User: How can an antibody grip a surface that mixes lysines and arginines with exposed hydrophobic side chains? The target is a branched-chain amino acid aminotransferase/4-amino-4-deoxychorismate lyase from Elizabethkingia, possibly just one domain of it.

Target: MFRFIETIRIEDSQVFLADLHQARMDRVFSHYGKENPHLIKDYFVQQNHNEHGLYKWRIIYDLDGSISCQMVPYAVEIHNNFELVNGDHLEYSFKYENRDNINKLKASADAEAVIFYQNGMITDTSYSNLIFRKDNEWYTPETFLLNGVMRQHLLKSGKIKPLEISLKNIKEFSHFQMINAMIPFNTQEYPIALIQNLYSIRTLEI

Starting antibody Fv: VH: EVQLVESGGGLVQPGGSLRLSCAASGFTFSTSYMHWVRQAPGKGLEWVAGIELIYGHTYYADSVKGRFTISADTSKNTAYLQMNSLRAEDTAVYYCAREDNNFDNYEYYWGQGTLVTVSS VL: DIQMTQSPSSLSASVGDRVTITCRASQDIGFNLAWYQQKPGKAPKLLISWASSLQSGVPSRFSGSGSGTDFTLTISSLQPEDFATYYCQQQQNFPYTFGQGTKVEIK

Modelled complex:
Amino acid sequence: MFRFIETIRIEDSQVFLADLHQARMDRVFSHYGKENPHLIKDYFVQQNHNEHGLYKWRIIYDLDGSISCQMVPYAVEIHNNFELVNGDHLEYSFKYENRDNINKLKASADAEAVIFYQNGMITDTSYSNLIFRKDNEWYTPETFLLNGVMRQHLLKSGKIKPLEISLKNIKEFSHFQMINAMIPFNTQEYPIALIQNLYSIRTLEI
Amino acid sequence: EVQLVESGGGLVQPGGSLRLSCAASGFTFSTSYMHWVRQAPGKGLEWVAGIELIYGHTYYADSVKGRFTISADTSKNTAYLQMNSLRAEDTAVYYCAREDNNFDNYEYYWGQGTLVTVSS
Amino acid sequence: DIQMTQSPSSLSASVGDRVTITCRASQDIGFNLAWYQQKPGKAPKLLISWASSLQSGVPSRFSGSGSGTDFTLTISSLQPEDFATYYCQQQQNFPYTFGQGTKVEIK
């Protein structure tokens, strides 16, 4: 039986992007021909948490109406280096609880964090979408493993623009950021040089 | 590689005090809890206390509330359990555990335990 | 506090047997249940988190199921190294209470 996750930012008792999280959960149920019995905001009222600080609100649910919620204090991890990793066979179109394939590829890399590419196109890290800076504009890969709620939010607000970003053109960008529900825009910029294999990776098949 | 090493156990008289330490290694900073769990001889596991490592919020079992204090020094990667007003029923092996909540992953590690004997 | 009741308190089984251990919570804990194995003189070892998520390095003969208040640990074909005491623990709310344990003994 498949289980799925929503990971929701809570900061000083404020729920962020609840409508996008609700919509993603609704799409999972709808994809399997089911009606979603859950309204996320109803579970927040029941959740014990401290009034101050940054928390990850983890919701695990299945398609049979079972659900659980847990609040965890959270701090954004800052990485010292990244590695481009071939993820041609990764499938992660929903936010599945089972992450074995992602975790296995992550474990095979030498760097602290990985950036996956599929068919030569940049997608996601192991737990976030990406945005890249060129000419004072921020661009997100048109290709993604998971269409994250922060990615959707920033596209709607016009803060980022979609672009084809590939092994061939990634070198043209100066900086990048990781973005997800817990990592909003402008949390941490990384110089492109932190991608250890940026200039040594083969691009012949692109 | 994650390792947890408890220390500070020993023999103490009722009403006495003892401080346990749990030295953690093999971590970078993470969103996690440190826990103390005890096991009296021939008995089951009892959760004793927890501390979350970002904001320092603490939690206690009713059996130890007011007598035990959990703390952490993140610069030393060490958690502590200050045990005051010890009773014979506090005699147990005390384990520390670390609960790591990586973004969408969950990991849990135990130390080897340290024996506390409270003899009347 | 949330109380956890394990059943049975002990059982005898042979190598190759299917073993089932149950755990009941006094209130709804969703999926927030862990299963541990403990051998004499050793620290507990996490087998399963979130009721059914098998930990890395744990043999696939172990499985967990349930949600809400009723949970089951299953060992599909008991091996010699599986003779141990098993504990459930709820992780919904502090205090993170344990069940009283189930000792699995050789028949």

Advisor: It has to cover the nonpolar patches without burying charges that lack partners. All structures and binding changes here come from computation, not experiment. Numbering is sequential along each chain, and antibody residues carry VH or VL, so unmarked residues are the target's.

User: What happens with N to G at position 102 and F to Y at position 103, in VH CDR3?

Advisor: Predicted affinity increases, and this mutant becomes the working design. VH G102 keeps the backbone hydrogen bond to K56. Like the phenylalanine, VH Y103 lies against T7, Y127 and M182, but it also reaches Y74 and N180 and hydrogen-bonds to the A181 backbone. That fuller fit may help, though either substitution could be responsible.

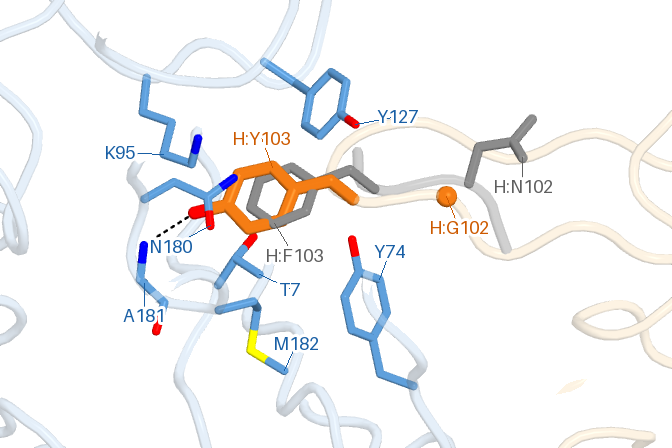
VH F to Y at position 103 and N to G at position 102 near T7, Y127 and A181, with old side chains gray, new ones orange and target residues blue. These views use one predicted model apiece and draw its polar contacts as dashes; the discussion ignores those that don't recur across predictions.

User: And Y to F at position 103 of VH, with Y to W at position 96 in VL CDR3?

Advisor: This mutant scores below the working design. VH F103 keeps most of the packing but loses the hydrogen bonds to A181 and K56, while VL W96 gives up a faint contact with Q70. Either loss could matter.

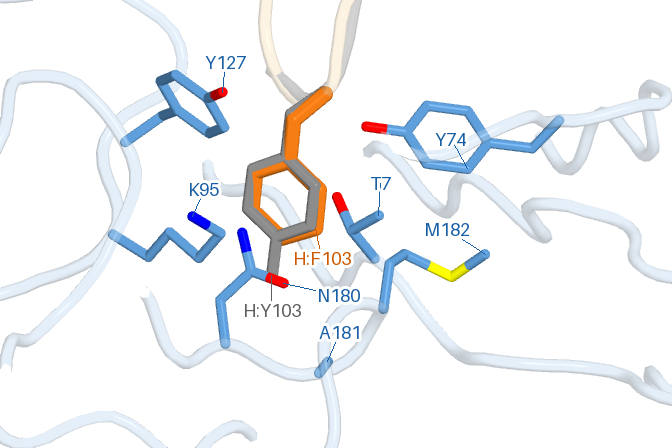
VH Y to F at position 103, near Y127, A181 and M182.

User: What about VH N to H at position 101 and Y to D at position 106, with VL F to W at position 31 and Q to E at position 55?

Advisor: It is predicted to bind more tightly, and all four carry forward. VH H101 stays against V72 but drops a hydrogen bond to R58, which gains a salt bridge from VH D106. In CDR1, VL W31 extends the old ring's coverage of R3, I60 and S66 through S68 to Y61 and D62, and bonds to S68 through its backbone. VL E55 makes no lasting contact. Charge pairing and broader coverage are both plausible contributors.

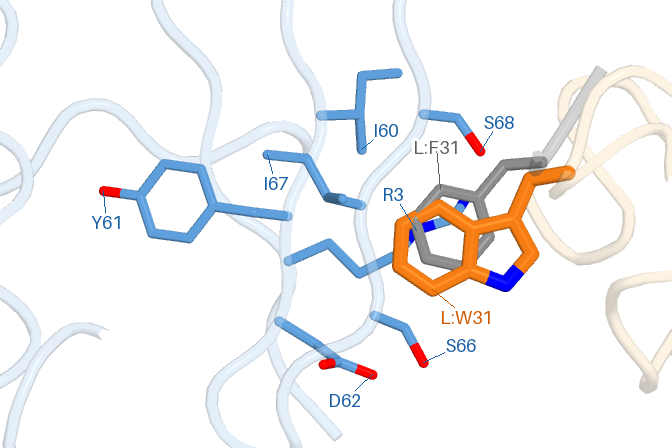
VL F to W at position 31, near I60, Y61, D62 and S68.

User: What do N to L at position 32 and Q to F at position 91 do in VL?

Advisor: The pair is predicted to be beneficial and joins the working design. VL L32 only grazes the target around C69, as the asparagine did, and VL F91 gains just a faint contact with Q70. The effect may be indirect, since VH D106 now also pairs with K56 and VL W50, in CDR2, rests on S68.

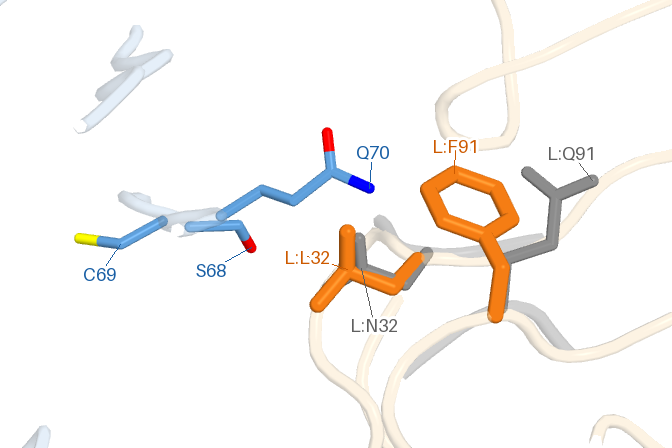
VL N to L at position 32 and Q to F at position 91, beside S68, C69 and Q70.

User: How about VH G to P at position 102 and Y to D at position 103, with VL W to M at position 50 and F to V at position 91?

Advisor: Predicted affinity decreases sharply. VH P102, lacking a backbone NH, loses the bond to K56. VH D103 pairs with K106 but retains only Y127 of the tyrosine's packing partners. VL M50 packs against I60 alone, and VL V91 leaves Q70. A new salt bridge apparently cannot offset so much lost contact.

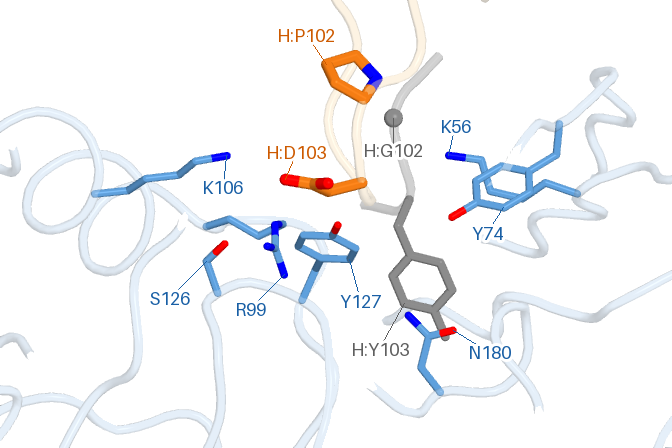
VH Y to D at position 103 and G to P at position 102, near K56, K106 and Y127.

User: And VH Y to S at position 103, with VL F to G at position 91?

Advisor: This is expected to be a weaker binder. VH S103 merely brushes K56, and VL G91 loses Q70. Vacating the site around Y127 and M182 is the likelier cost, since a hydroxyl alone cannot fill it.

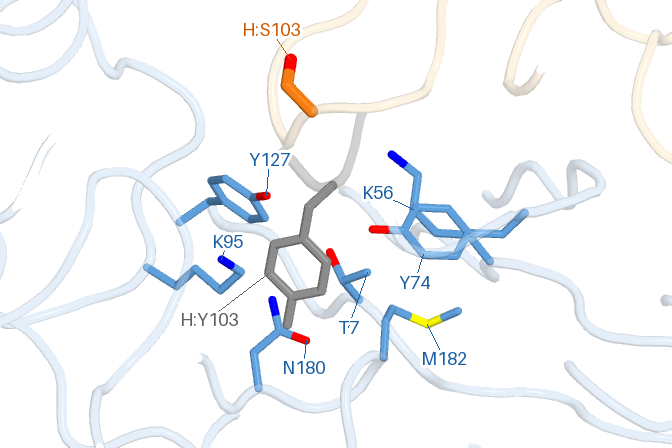
VH Y to S at position 103, near K56, Y127 and M182.

User: What about VH T to I at position 31, D to F at position 104 and D to T at position 106, with VL W to R at position 50?

Advisor: It scores far below the working design. VH F104 packs against K95 and R99 instead of pairing with their charges, and VH T106 loses the salt bridges to K56 and R58. VL R50 pairs with E97 but sits close to R3 and R58. In CDR1, VH I31 slips off Y74. Removing acids and adding a base probably clashes with this positive surface.

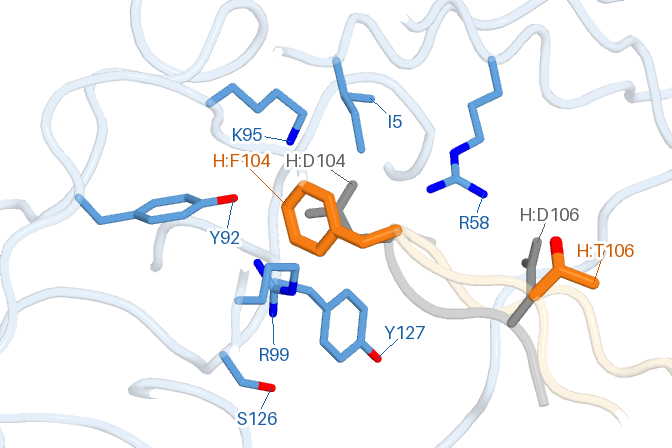
VH D to F at position 104 and D to T at position 106, near R58, K95 and R99.

User: And VH Y to T at position 33, D to H at position 100 and N to G at position 105, with VL L to Q at position 32?

Advisor: Together they are predicted to be neutral, so the working design stays. VH T33 leaves P73 and VH G105 loses the hydrogen bond to N103, suggesting that both contacts are dispensable. VH position 100 has no stable contact either way, and VL Q32 remains marginal.

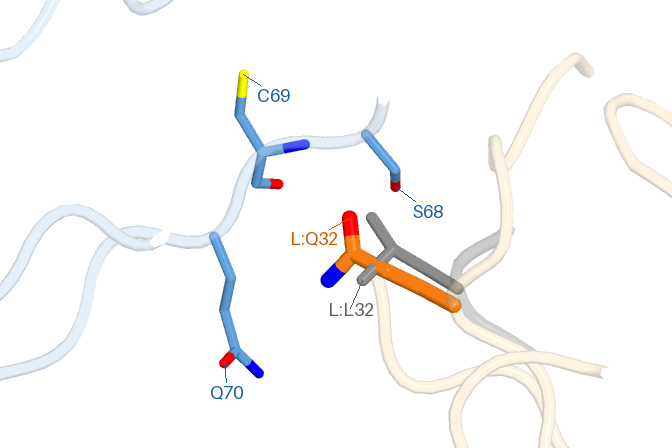
VL L to Q at position 32, beside S68, C69 and Q70.

User: What follows from VH T to S at position 31, Y to F at position 103 and D to N at position 106, with VL G to A at position 30?

Advisor: Predicted affinity is essentially unchanged. VH F103 keeps the packing without the hydrogen bonds, and VH N106 forfeits the salt bridges. Meanwhile VH S31 bonds to the A75 backbone and VL A30 settles against S68. These gains may compensate, but neither the tyrosine hydroxyl nor that aspartate looks essential.

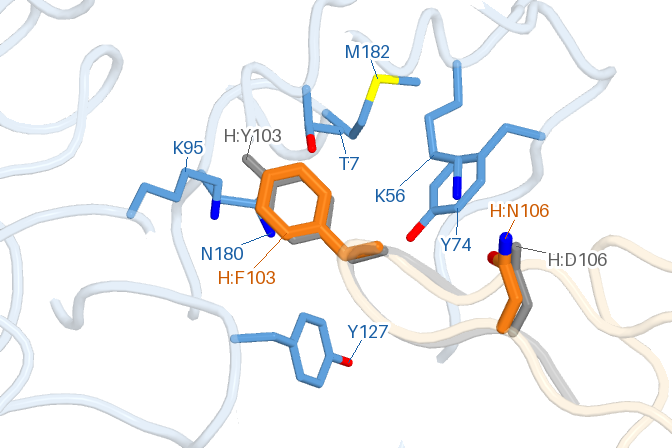
VH Y to F at position 103 and D to N at position 106, near K56, Y127 and M182.

User: And VH E to R at position 52 and Y to F at position 103, with VL W to D at position 31 and S to Y at position 53?

Advisor: It is predicted to bind much more weakly. No reliable binding orientation emerges, so contacts cannot explain why. VH E52 previously rested on P73, and VL S53 skimmed R3 and E97. Replacing the broadly packed VL W31 with a small acid is one suspect.

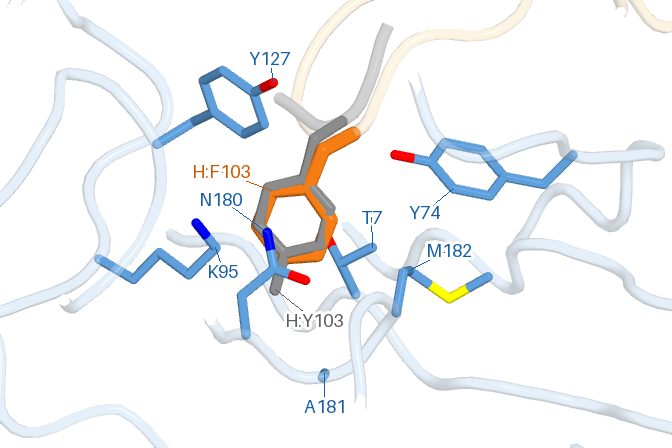
VH Y to F at position 103, with T7, Y127 and M182 shown.

User: What about Y to T at position 55 in VH CDR2, with VL W to F at position 50?

Advisor: These are predicted to be deleterious. VH T55 keeps P73 but loses G53, the target's Y55 and a hydrogen bond to the L54 backbone. VL F50 still packs on I60 but no longer on R58 or S68 through Q70. Both smaller side chains cover less, which probably explains the drop.

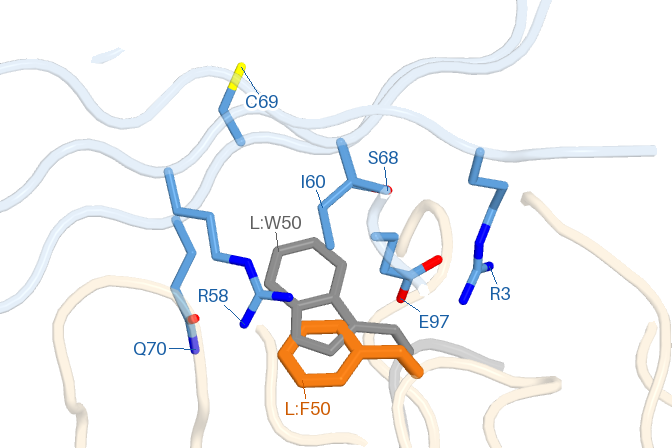
VL W to F at position 50, near R58, I60 and Q70.

User: And VH Y to Q at position 103 and D to G at position 106, with VL G to K at position 30 and L to G at position 32?

Advisor: Predicted affinity falls. VH Q103 hydrogen-bonds to E77 and K106 but abandons T7 and N180 through M182. Both new glycines lose contact, while VL K30 leans on S68. Again, polar bonds seem a poor trade for ring packing.

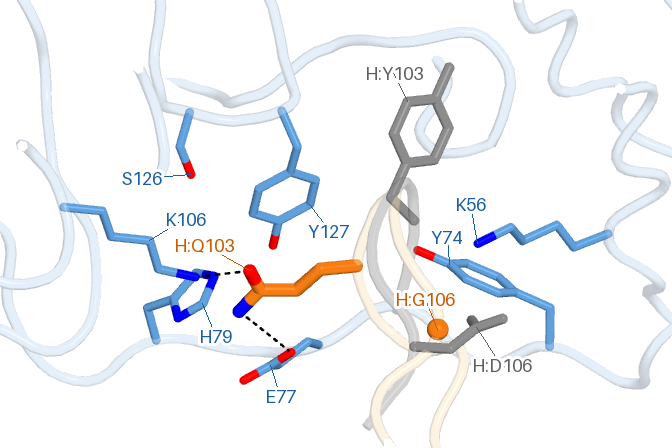
VH Y to Q at position 103 and D to G at position 106, near K56, E77, K106 and Y127.

User: How do F to V at position 29 and Y to A at position 33 fare in VH CDR1?

Advisor: The mutant scores level with the working design. VH position 29 stays peripheral near E77, and VH A33 loses P73. As with threonine there, the ring seems expendable.

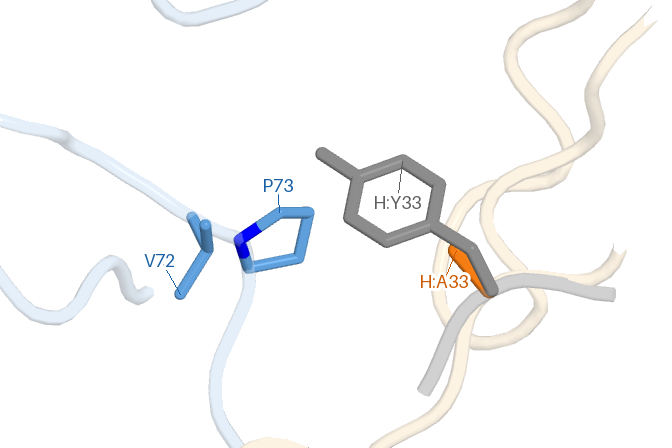
VH Y to A at position 33, beside V72 and P73.

User: What about VH T to F at position 31, Y to F at position 55 and G to N at position 102, with VL W to Y at position 50?

Advisor: A weaker binder is expected. VH F31 loses its predecessor's packing on Y74 and A75, VH F55 cannot bond to L54, and VH N102 preserves the bond to K56. VL Y50 gains hydrogen bonds to R58 and Q70 but no longer packs against S68 through Q70. No single cause stands out.

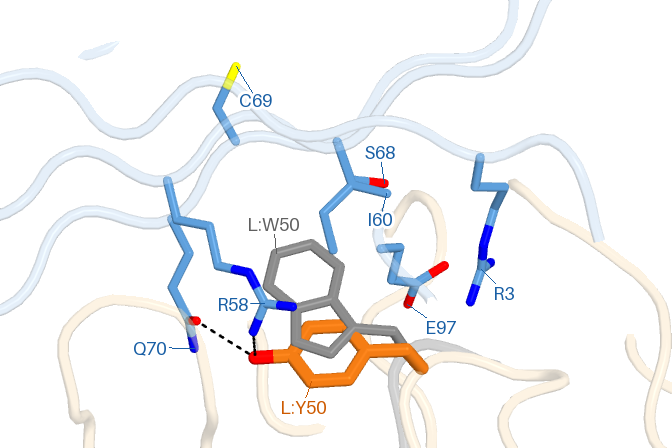
VL W to Y at position 50, near R58, I60 and Q70.

User: And VH Y to H at position 33 and H to Y at position 101, with VL W to F at position 50 and S to D at position 53?

Advisor: It scores below the working design. VH H33 loosens from P73, while VH Y101 keeps V72. VL F50 again misses S68 through Q70. VL D53 pairs with R3 but approaches the like-charged E97, which may cancel the benefit.

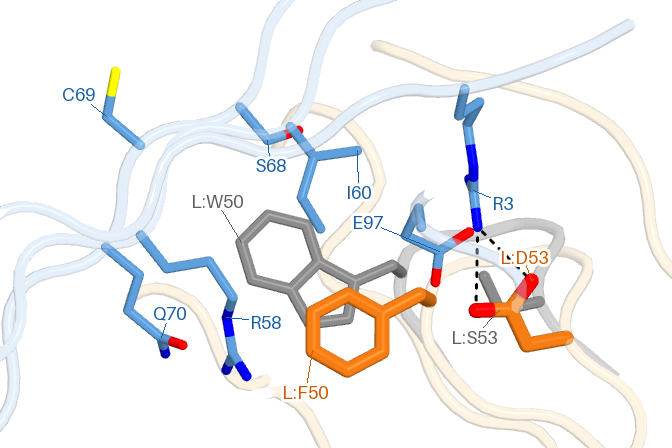
VL W to F at position 50 and S to D at position 53, near R3, I60 and E97.

User: What about VL L to M at position 32 and F to L at position 91?

Advisor: Binding is predicted to weaken. VL M32 packs against Q70 and VL L91 withdraws from it, which explains little. VH D106 also loses K56, so this pair may act by positioning neighbouring loops.

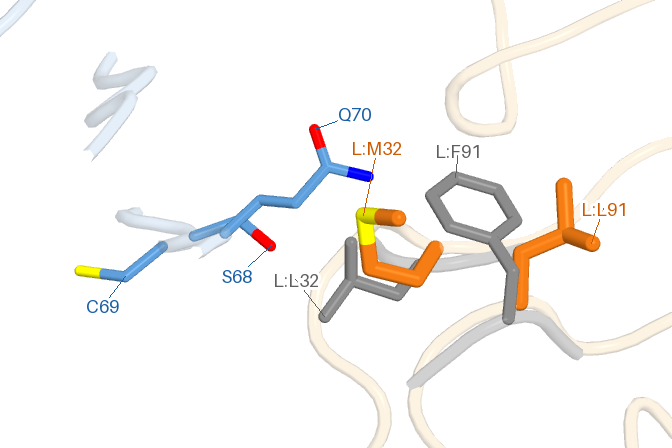
VL L to M at position 32 and F to L at position 91, beside S68, C69 and Q70.

User: And VH Y to N at position 55 and D to S at position 104, with VL S to K at position 49 and S to R at position 53?

Advisor: The combination is predicted to be deleterious. VH N55 loses the ring's packing and the bond to L54. VH S104 hydrogen-bonds to R99 but cannot form the salt bridges. Framework residue VL K49 still just grazes R3, while VL R53 now pairs with the target's D100. The VH losses probably outweigh that gain.

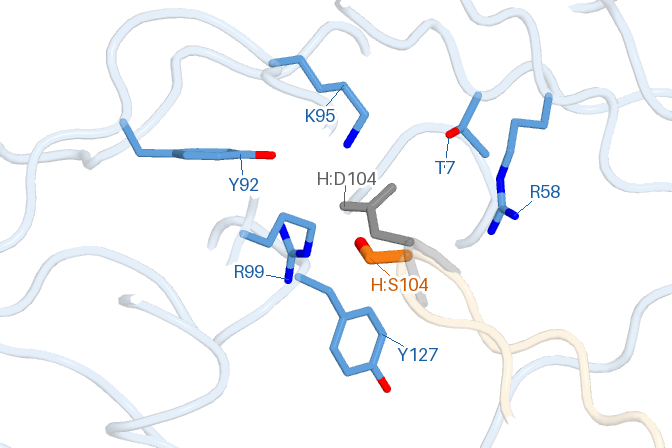
VH D to S at position 104, near T7, K95 and R99.

User: Which design comes out best?

Advisor: The fourth mutant, which scores far above the start. It carries VH H101, G102, Y103 and D106, and VL W31, L32, E55 and F91.

Final design: VH: EVQLVESGGGLVQPGGSLRLSCAASGFTFSTSYMHWVRQAPGKGLEWVAGIELIYGHTYYADSVKGRFTISADTSKNTAYLQMNSLRAEDTAVYYCAREDHGYDNDEYYWGQGTLVTVSS VL: DIQMTQSPSSLSASVGDRVTITCRASQDIGWLLAWYQQKPGKAPKLLISWASSLESGVPSRFSGSGSGTDFTLTISSLQPEDFATYYCQQFQNFPYTFGQGTKVEIK

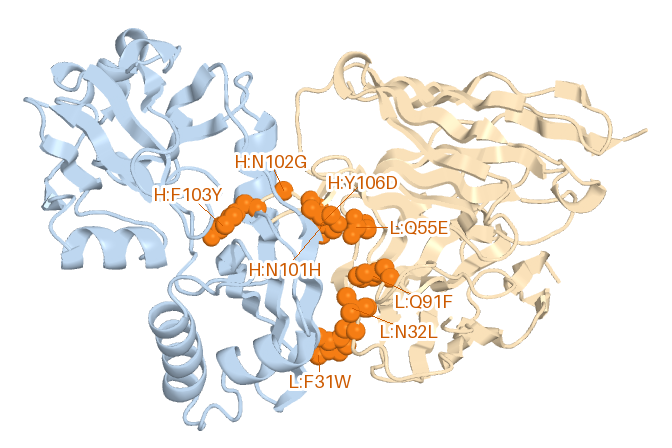
The final complex, with the target pale blue, the antibody pale orange and side chains differing from the start as orange spheres.

User: So what does this target want?

Advisor: The predictions favor aromatic anchors alongside well-placed acids, though every substitution was assessed in combination. VH position 103 suits tyrosine, or sometimes phenylalanine, against T7, Y127 and M182. Tryptophans at VL positions 31 and 50 cover the strands around I60 and S68, and VH Y55 covers P73 while bonding to L54. VH D104 complements K95 and R99, whereas VH D106 appears more replaceable. VL L32 and F91 are favored together despite little direct contact, and VH positions 33 and 105 look tolerant.

The predictions argue against shrinking the aromatic anchors, removing the charge at VH position 104, placing proline at VH position 102, or adding positive charge beside R3 and R58.